The surface this nanobody covers on its target, a type II secretion system protein from Enterobacteriaceae, is mostly one face of a helix, where leucines sit among glutamines and charged side chains. A short neighbouring helix and nearby loops complete the site.

Target sequence: MVTGMALAMVLFTSLTVHAALNQQDQLSALETAVKIYDAMLGSGAAADARWETPKQLKDISDPVIPGNKLHVLEYTVMDPANGAYQRIHVLVNVDGGVAGAEIIYAGR

Starting binder: QVQLQESGGGLVQPGGSLRLSCAASGFTIRKIFMYWVRQAPEKGLEWVSTIILGSDITYYKDSVKGRFTVSRDNAKNTLYLQMNSLKPEDAAQYYCAKSKNFNGDGAYKQGKFAYRGQGTQVTVSS

Predicted structure:
Amino acid sequence: MVTGMALAMVLFTSLTVHAALNQQDQLSALETAVKIYDAMLGSGAAADARWETPKQLKDISDPVIPGNKLHVLEYTVMDPANGAYQRIHVLVNVDGGVAGAEIIYAGR
Amino acid sequence: QVQLQESGGGLVQPGGSLRLSCAASGFTIRKIFMYWVRQAPEKGLEWVSTIILGSDITYYKDSVKGRFTVSRDNAKNTLYLQMNSLKPEDAAQYYCAKSKNFNGDGAYKQGKFAYRGQGTQVTVSS
């Protein structure tokens, strides 16, 4: 969230308080989402599907390790032949590496 | 038979631009992760960029983000790397590579790209 355009926002932008994922972790998260999609729809299905640009959602607390935060990446992927889609969340440790994933929605 | 052939390298001055091409045969680039990697003399392979599942899903090494653009032309089965604002540290042999599997399998983290072409040399000097 951008909190105003005050001097404090400039300082926080310089410090990157958004805790944005590095590109390598984003790539690893996408690889996980692809594996999940293919596991559900068959090998190679992800390559023929339409993937929206991934969204980074608000961080969540780690349900297993107290005090830990997890990044959340949301993937929406659609089969262009019939309009069926899935929404997949991939959880990434703030110090790197995929922590887990879940299918949020599957249907039409 | 899988084959990758890079071209477009050359000598440029600092700040200059080059566009690399990677012609692929034996597989369809649209269906898998494709990578650009580079190797400077006496250094290991370094991941530069990845594209998958269309041009809207791309990733870059931090030091090249904003300067390099990966893209593809599915009709020509060809991968591109547009390199702008080139710096001396960008000088390297550049390779395009594919993952062994369509899902990427994490090969970029290990710096081991078994399926790559012969490379094309980029030299940056005044």
């Amino acid at each position: 969230m951008v909190t105003g355009m005050a001097l404090a926002m400039v300082l926080f932008t310089s410090l990157t308080v958004h805790a944005a994922l590095n590109q390598q972790d984003q790539l690893s998260a996408l690889e996980t989402a692809v594996k999940i999609y293919d596991a559900m729809l068959g090998s190679g299905a992800a390559a023929d599907a339409r993937w929206e640009t991934p969204k980074q959602l608000k961080d969540i607390s780690d349900p297993v390790i107290p005090g830990n935060k997890l990044h959340v990446l949301e993937y929406t992927v659609m089969d262009p032949a019939n309009g069926a889609y899935q929404r997949i969340h991939v959880l990434v440790n703030v110090d790197g590496g995929v922590a887990g994933a879940e299918i949020i929605y599957a249907g039409r | 038979q899988v084959q990758l052939q890079e071209s477009g390298g050359g000598l440029v001055q600092p700040g200059g631009s080059l566009r690399l091409s990677c012609a692929a045969s034996g597989f369809t680039i649209r269906k898998i992760f494709m990578y650009w990697v580079r190797q400077a003399p006496e250094k290991g392979l370094e991941w530069v960029s990845t594209i998958i599942l269309g041009s809207d899903i791309t990733y870059y090494k931090d030091s090249v983000k904003g300067r390099f653009t990966v893209s593809r032309d599915n009709a020509k089965n060809t991968l591109y790397l547009q390199m702008n604002s080139l710096k001396p540290e960008d000088a390297a042999q550049y390779y395009c590579a594919k993952s062994k599997n369509f899902n990427g399998d994490g090969a970029y983290k290990q710096g081991k790209f078994a399926y790559r072409g012969q490379g094309t040399q980029v030299t940056v000097s005044s």

Residues are numbered sequentially along each chain, not by an antibody scheme. The binder's CDR2 loop covers the target's L27 and L30, CDR1 reaches from the main helix to the target's A47 and D48, and CDR3 meets the target's Q24, S28 and K35. All structures and binding outcomes here are computed predictions, with no measurements behind them. Each trial makes one or two swaps in the baseline, the best binder so far.

## Trial 1: N103→S

N103, in CDR3, rests against the target's K35. With N103→S in place, the binder is predicted to roughly match the baseline, so asparagine stays. Serine only grazes the target's E31, V34 and D38, and the binder's R30 loses its salt bridge to target D48, apparently at little cost.

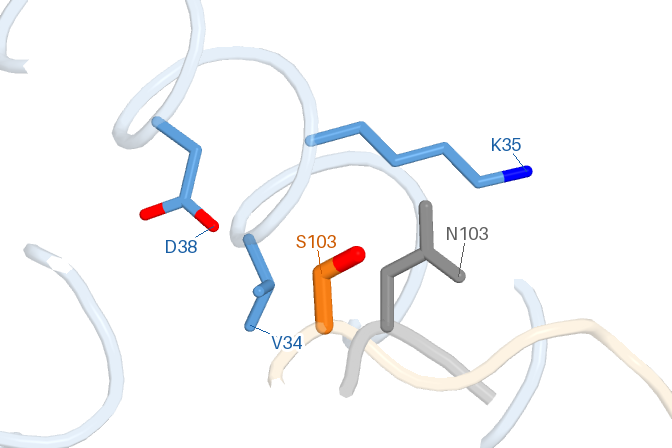
N103→S, with the old side chain in gray, the new one in orange, and the target's V34, K35 and D38 in blue. In every panel, a dashed line is a polar contact in that particular model; the discussion ignores those that don't recur across predictions.

## Trial 2: F33→W and Y59→D

F33 in CDR1 touches the target's L27 and E31, while Y59 in CDR2 spans the target's Q23, Q26, L27 and L30. Incorporating both swaps is expected to reduce affinity, and neither is kept. The variant cannot be placed reliably on the target. Extra bulk at 33 or a charge beside the leucines could be responsible.

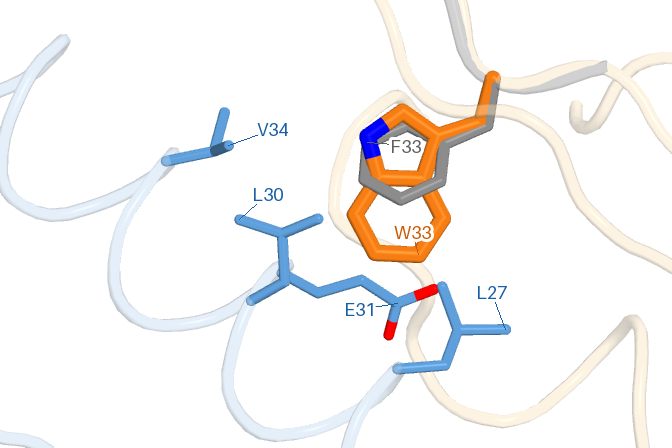
F33→W laid onto the baseline pose, with target L27, L30, E31 and V34.

## Trial 3: I52→V and F102→K

I52 in CDR2 sits against the target's L30, and F102 in CDR3 brushes the target's S43 and G44. For this variant, predicted binding improves, making it the new baseline.

Valine keeps the L30 contact, lysine lightly touches the target's V34, D38, S43 and G44, and the binder's L53 gains target A46. Trading a little-used hydrophobic ring for a positive charge near acidic D38 may help, but the two swaps cannot be credited separately.

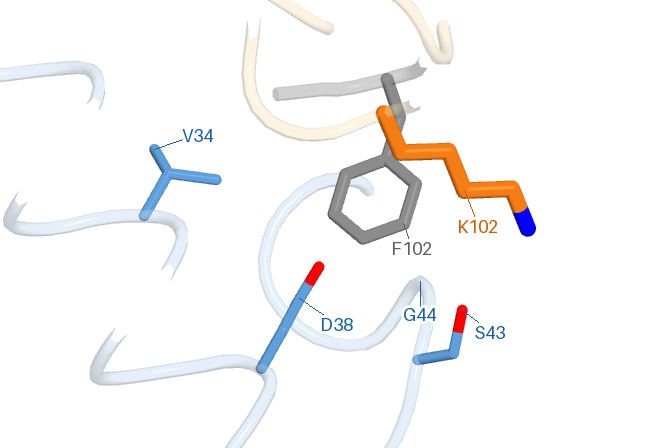
F102→K beside the target's V34, D38, S43 and G44.

## Trial 4: Y59→A

This swap removes the CDR2 ring lying across the target's Q23, Q26, L27 and L30. Benchmarked against the baseline, the Y59→A variant ranks far lower for predicted binding. No dependable pose emerges, but a methyl group is probably too small to cover that stretch of helix.

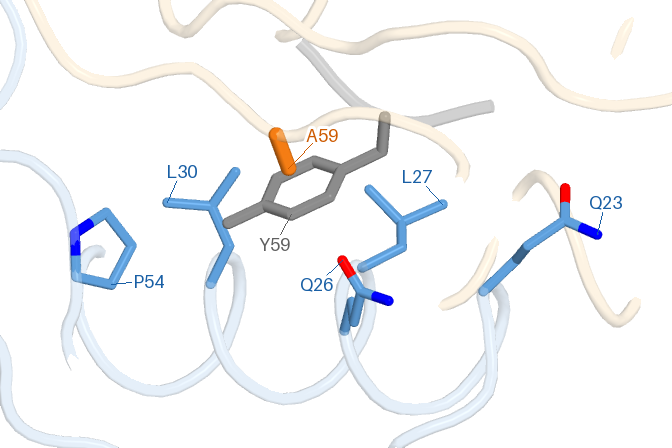
Y59→A with the target's Q23, Q26, L27, L30 and P54.

## Trial 5: V52→L

V52 in CDR2 contacts the target's L30. If V52→L is introduced, binding is predicted to stay about the same, so valine remains. Leucine keeps L30 and reaches the target's W51, as do the binder's S55 and I57. Meanwhile, the binder's F33 slips off target L27, and its L53 off target A46 and A47. Gains and losses seem to cancel.

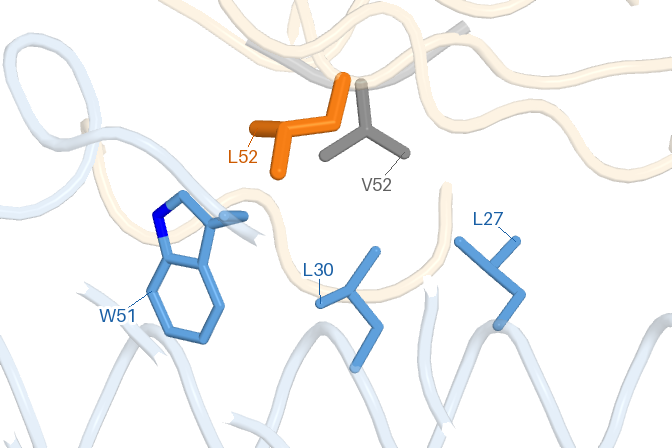
V52→L near the target's L27, L30 and W51.

## Trial 6: Y59→W

Here a larger aromatic replaces the tyrosine that covers the target's L27, L30 and nearby glutamines. With Y59→W in place, the binder is predicted to underperform the baseline by a wide margin. Its position on the target becomes uncertain. Being aromatic is apparently not enough, and tyrosine's shape or hydroxyl may matter.

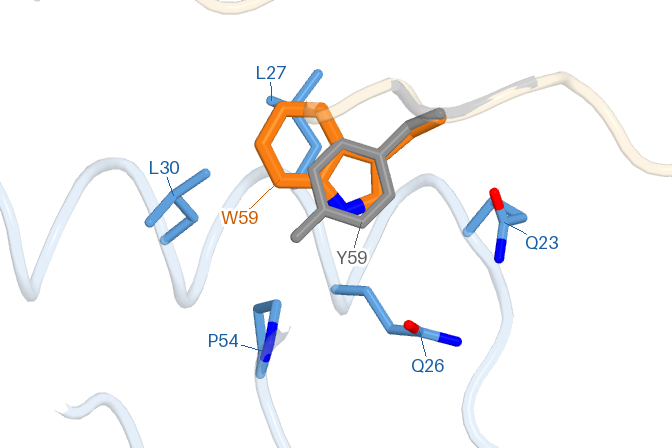
Y59→W laid onto the baseline pose, with target Q23, Q26, L27, L30 and P54.

## Trial 7: Y59→D

The same tyrosine on the target's main helix now becomes aspartate, with no accompanying swap. Incorporating Y59→D sharply reduces predicted affinity. There is no trustworthy pose to inspect, though a short, charged side chain would cover the leucines poorly and be costly to bury.

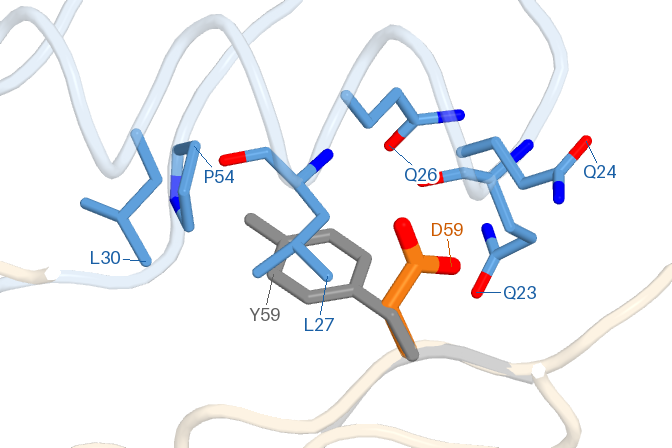
Y59→D laid onto the baseline pose, with target Q23, Q24, Q26, L27, L30 and P54.

## Trial 8: Y35→K and A107→K

Y35 in CDR1 hydrogen-bonds to the target's E31, which A107 in CDR3 just skims. For the double-lysine variant, predicted binding deteriorates severely, and no convincing pose is found. Lysines might seem natural partners for glutamate, but charged groups lose favorable contact with water inside an interface and may not sit well enough to compensate.

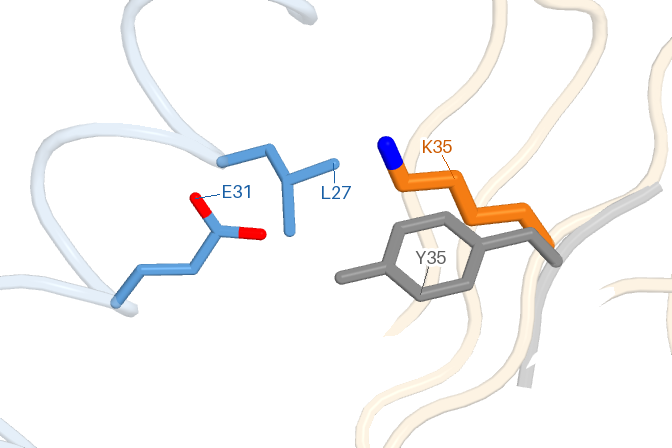
Y35→K laid onto the baseline pose, with target L27 and E31.

## Trial 9: N103→D and A107→K

In CDR3, N103 leans on the target's K35 and A107 grazes the target's E31. Benchmarked against the baseline, this variant ranks about equally for predicted binding and is not carried forward.

Neither new residue holds a steady contact. The pose shifts, and the binder's K112 forms a salt bridge with target E31. Since A107→K is tolerated here, Y35→K looks the likelier problem in trial 8, though it is not tested alone.

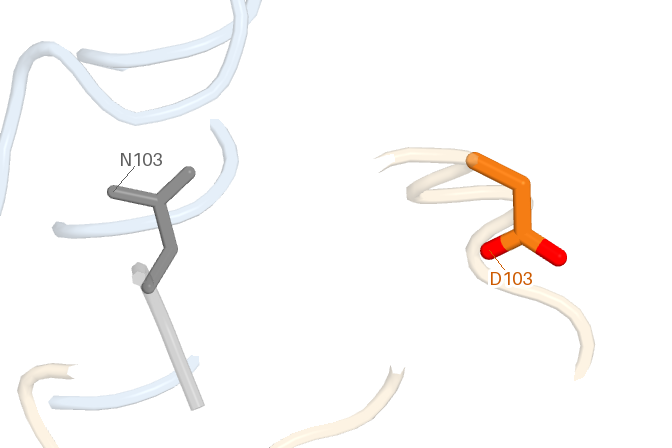
N103→D, with the baseline binder laid onto the new pose.

## Trial 10: G106→R

G106 in CDR3 hydrogen-bonds through its backbone to the target's E31. If G106→R is introduced, binding is expected to weaken, so glycine stays. Arginine forms a salt bridge with E31 but also comes close to the target's positive K35. That repulsion and the missing backbone bond plausibly outweigh the new pairing.

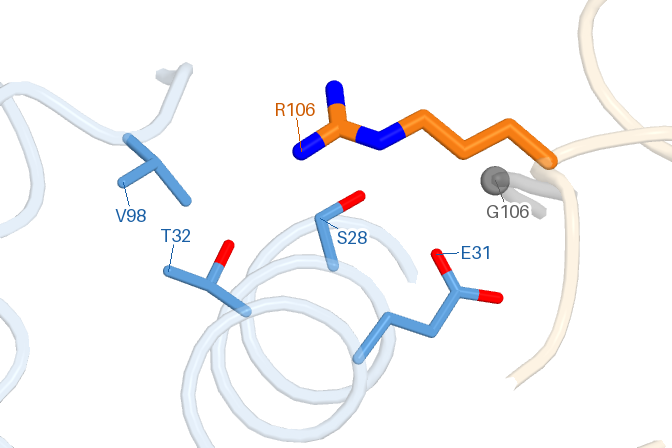
G106→R with the target's S28, E31, T32 and V98.

## Trial 11: V52→A and Y59→N

Both CDR2 residues touch the target's L30, and Y59 extends to the target's Q23, Q26 and L27. With both swaps in place, the binder falls far below the baseline in predicted binding and has no reliable pose. The smaller side chains probably leave the leucines uncovered. This fits the other Y59 swaps, although V52→A may contribute.

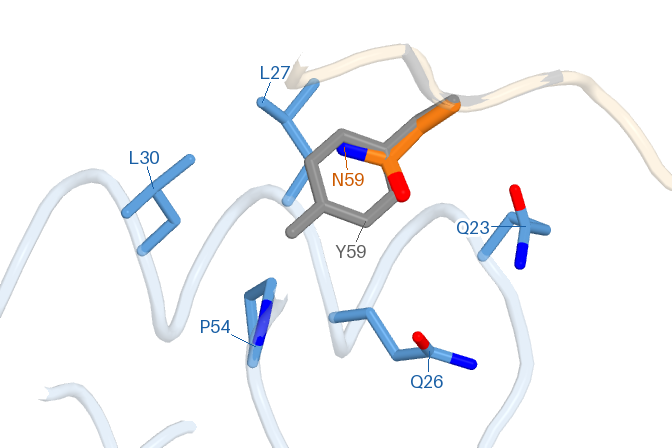
Y59→N laid onto the baseline pose, with target Q23, Q26, L27, L30 and P54.

## Trial 12: L53→P

L53 in CDR2 lies against A46 and A47 on the target's short helix. Incorporating L53→P is predicted to boost affinity, and proline joins the baseline.

Proline keeps only A47. The binder's R30 gains a hydrogen bond to that residue's backbone, and its K109 gains one to target S28. The binder's Y35 and W47 lose their links to target E31 and Q23, respectively. Proline restricts the backbone, so it may hold CDR2 in a favorable shape.

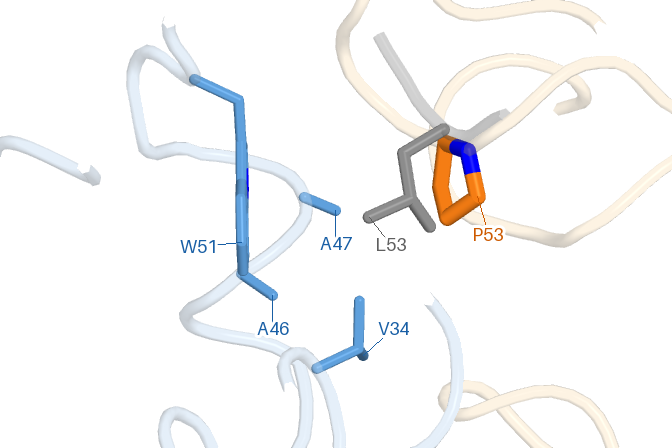
L53→P beside the target's V34, A46, A47 and W51.

## Trial 13: G54→Y and N103→H

G54 in CDR2 brushes the target's A47 and A49, while N103 in CDR3 meets the target's K35. For this variant, modelled binding deteriorates greatly, and both swaps are dropped.

Tyrosine rests on target A47, and histidine on target V34 and K35. Some contacts appear elsewhere, but the binder's R30 loses its bond to A47, K31 its salt bridge to target D48, and F33 its hold on target L30. A ring in place of glycine may disturb nearby CDR1, though histidine could share the blame.

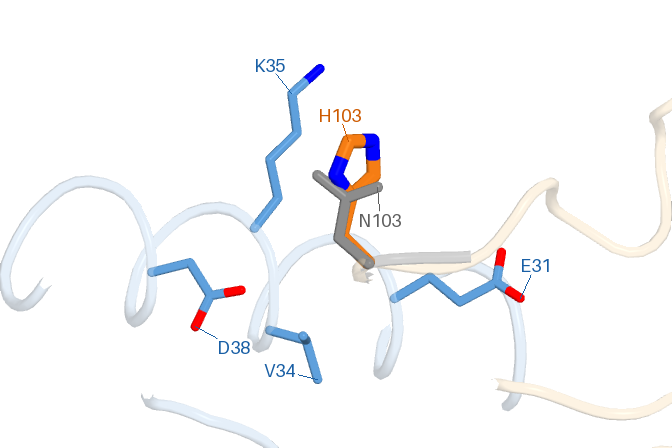
N103→H with the target's E31, V34, K35 and D38.

## Trial 14: I57→Y

I57 in CDR2 nestles against the target's L30 and P54. Benchmarked against the baseline, the I57→Y variant ranks far lower for computed binding. Tyrosine exchanges those contacts for a hydrogen bond to the backbone of target W51, and the binder's F33 also leaves L30. The new bond seems poor compensation for the lost hydrophobic packing.

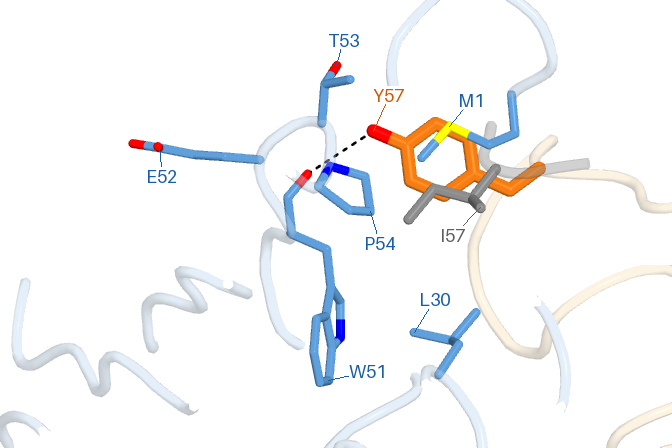
I57→Y with the target's M1, L30, W51, E52, T53 and P54.

## Trial 15: I32→Y

I32 in CDR1 has no consistent contact with the target. If I32→Y is introduced, binding is predicted to improve, and this variant becomes the baseline.

Tyrosine makes no steady contact either. In CDR3, Y108 gains a hydrogen bond to the target's E31, while the binder's D105 comes near that same negative charge. An indirect effect on loop shape is possible, but the contacts do not clearly explain the gain.

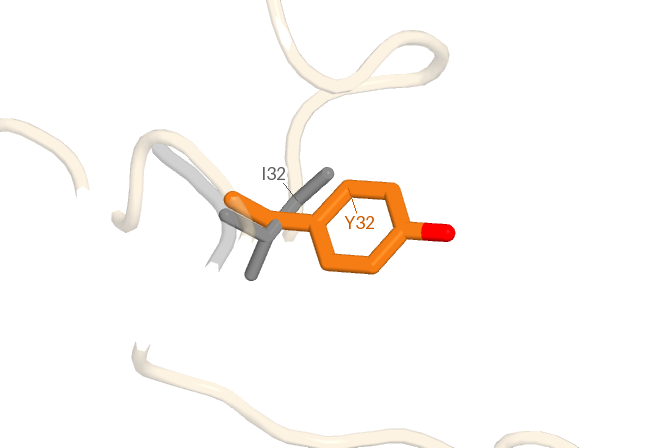
A close-up of I32→Y in the binder.

## Trial 16: K31→Y

K31 in CDR1 forms a salt bridge with the target's D48. With K31→Y in place, the binder about matches the baseline in predicted binding, so lysine stays. Tyrosine lies against the target's G44, A47 and D48 and hydrogen-bonds to D48, which probably makes up for the lost charge pair.

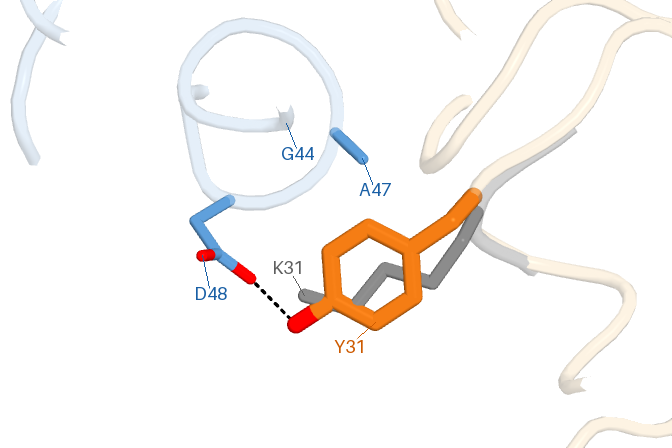
K31→Y beside the target's G44, A47 and D48.

## Trial 17: K109→T

K109 in CDR3 rests on the target's Q24 and forms a salt bridge with the target's D25. Incorporating K109→T is expected to reduce affinity steeply, so it is not kept. Threonine holds no steady contact, probably because it is short and uncharged. The binder's I57 also leaves target L30, and Y108 loses its bond to target E31, suggesting that the lysine helps seat the binder.

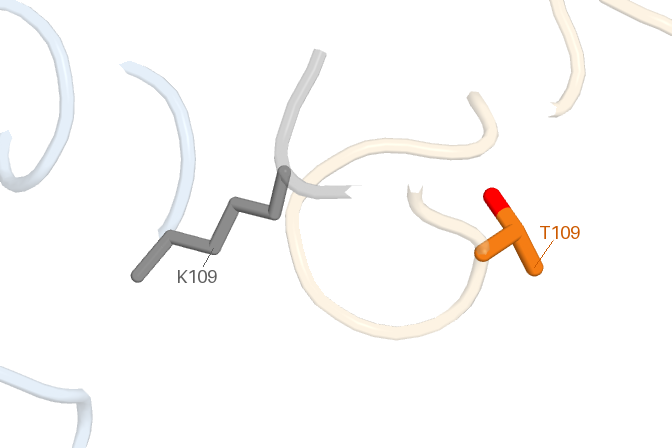
K109→T, with the baseline binder laid onto the new pose.

## What this target wants

The best design carries I32→Y, I52→V, L53→P and F102→K. It is predicted to bind far better than the starting binder, and its interface is modelled with confidence.

Final binder: QVQLQESGGGLVQPGGSLRLSCAASGFTIRKYFMYWVRQAPEKGLEWVSTIVPGSDITYYKDSVKGRFTVSRDNAKNTLYLQMNSLKPEDAAQYYCAKSKNKNGDGAYKQGKFAYRGQGTQVTVSS

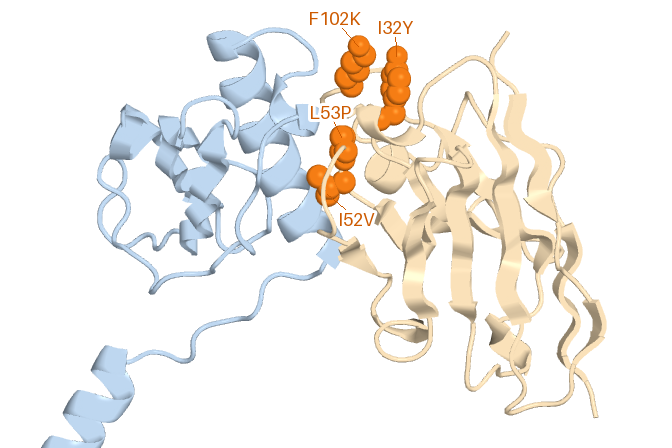
The final complex, with the target in pale blue, the binder in pale orange, and side chains that differ from the start as orange spheres.

The predictions favor a close-fitting hydrophobic cover for the target's L27 and L30, supplied mainly by the binder's F33, W47, V52, I57, Y59 and Y108. Position 59 prefers tyrosine to every replacement tried, and 57 prefers isoleucine to tyrosine. Position 52 is more forgiving, with valine and leucine ranking alike.

Around that core, they favor partners for the target's acidic residues. The binder's K109 pairs with target D25, its G106 backbone and Y108 bond to target E31, and its R30 and K31 pair with target D48, although a hydrogen-bonding tyrosine serves about as well at 31. Proline at binder position 53 and tyrosine at 32 are also favored, perhaps for shaping the loops, while 103 appears to tolerate small polar side chains.

In the binder, the predictions argue against arginine at 106, threonine at 109, and the pairs Y35→K with A107→K and G54→Y with N103→H. A new salt bridge or hydrogen bond seems unlikely to pay if it uncovers the target's leucines or displaces a well-placed backbone contact.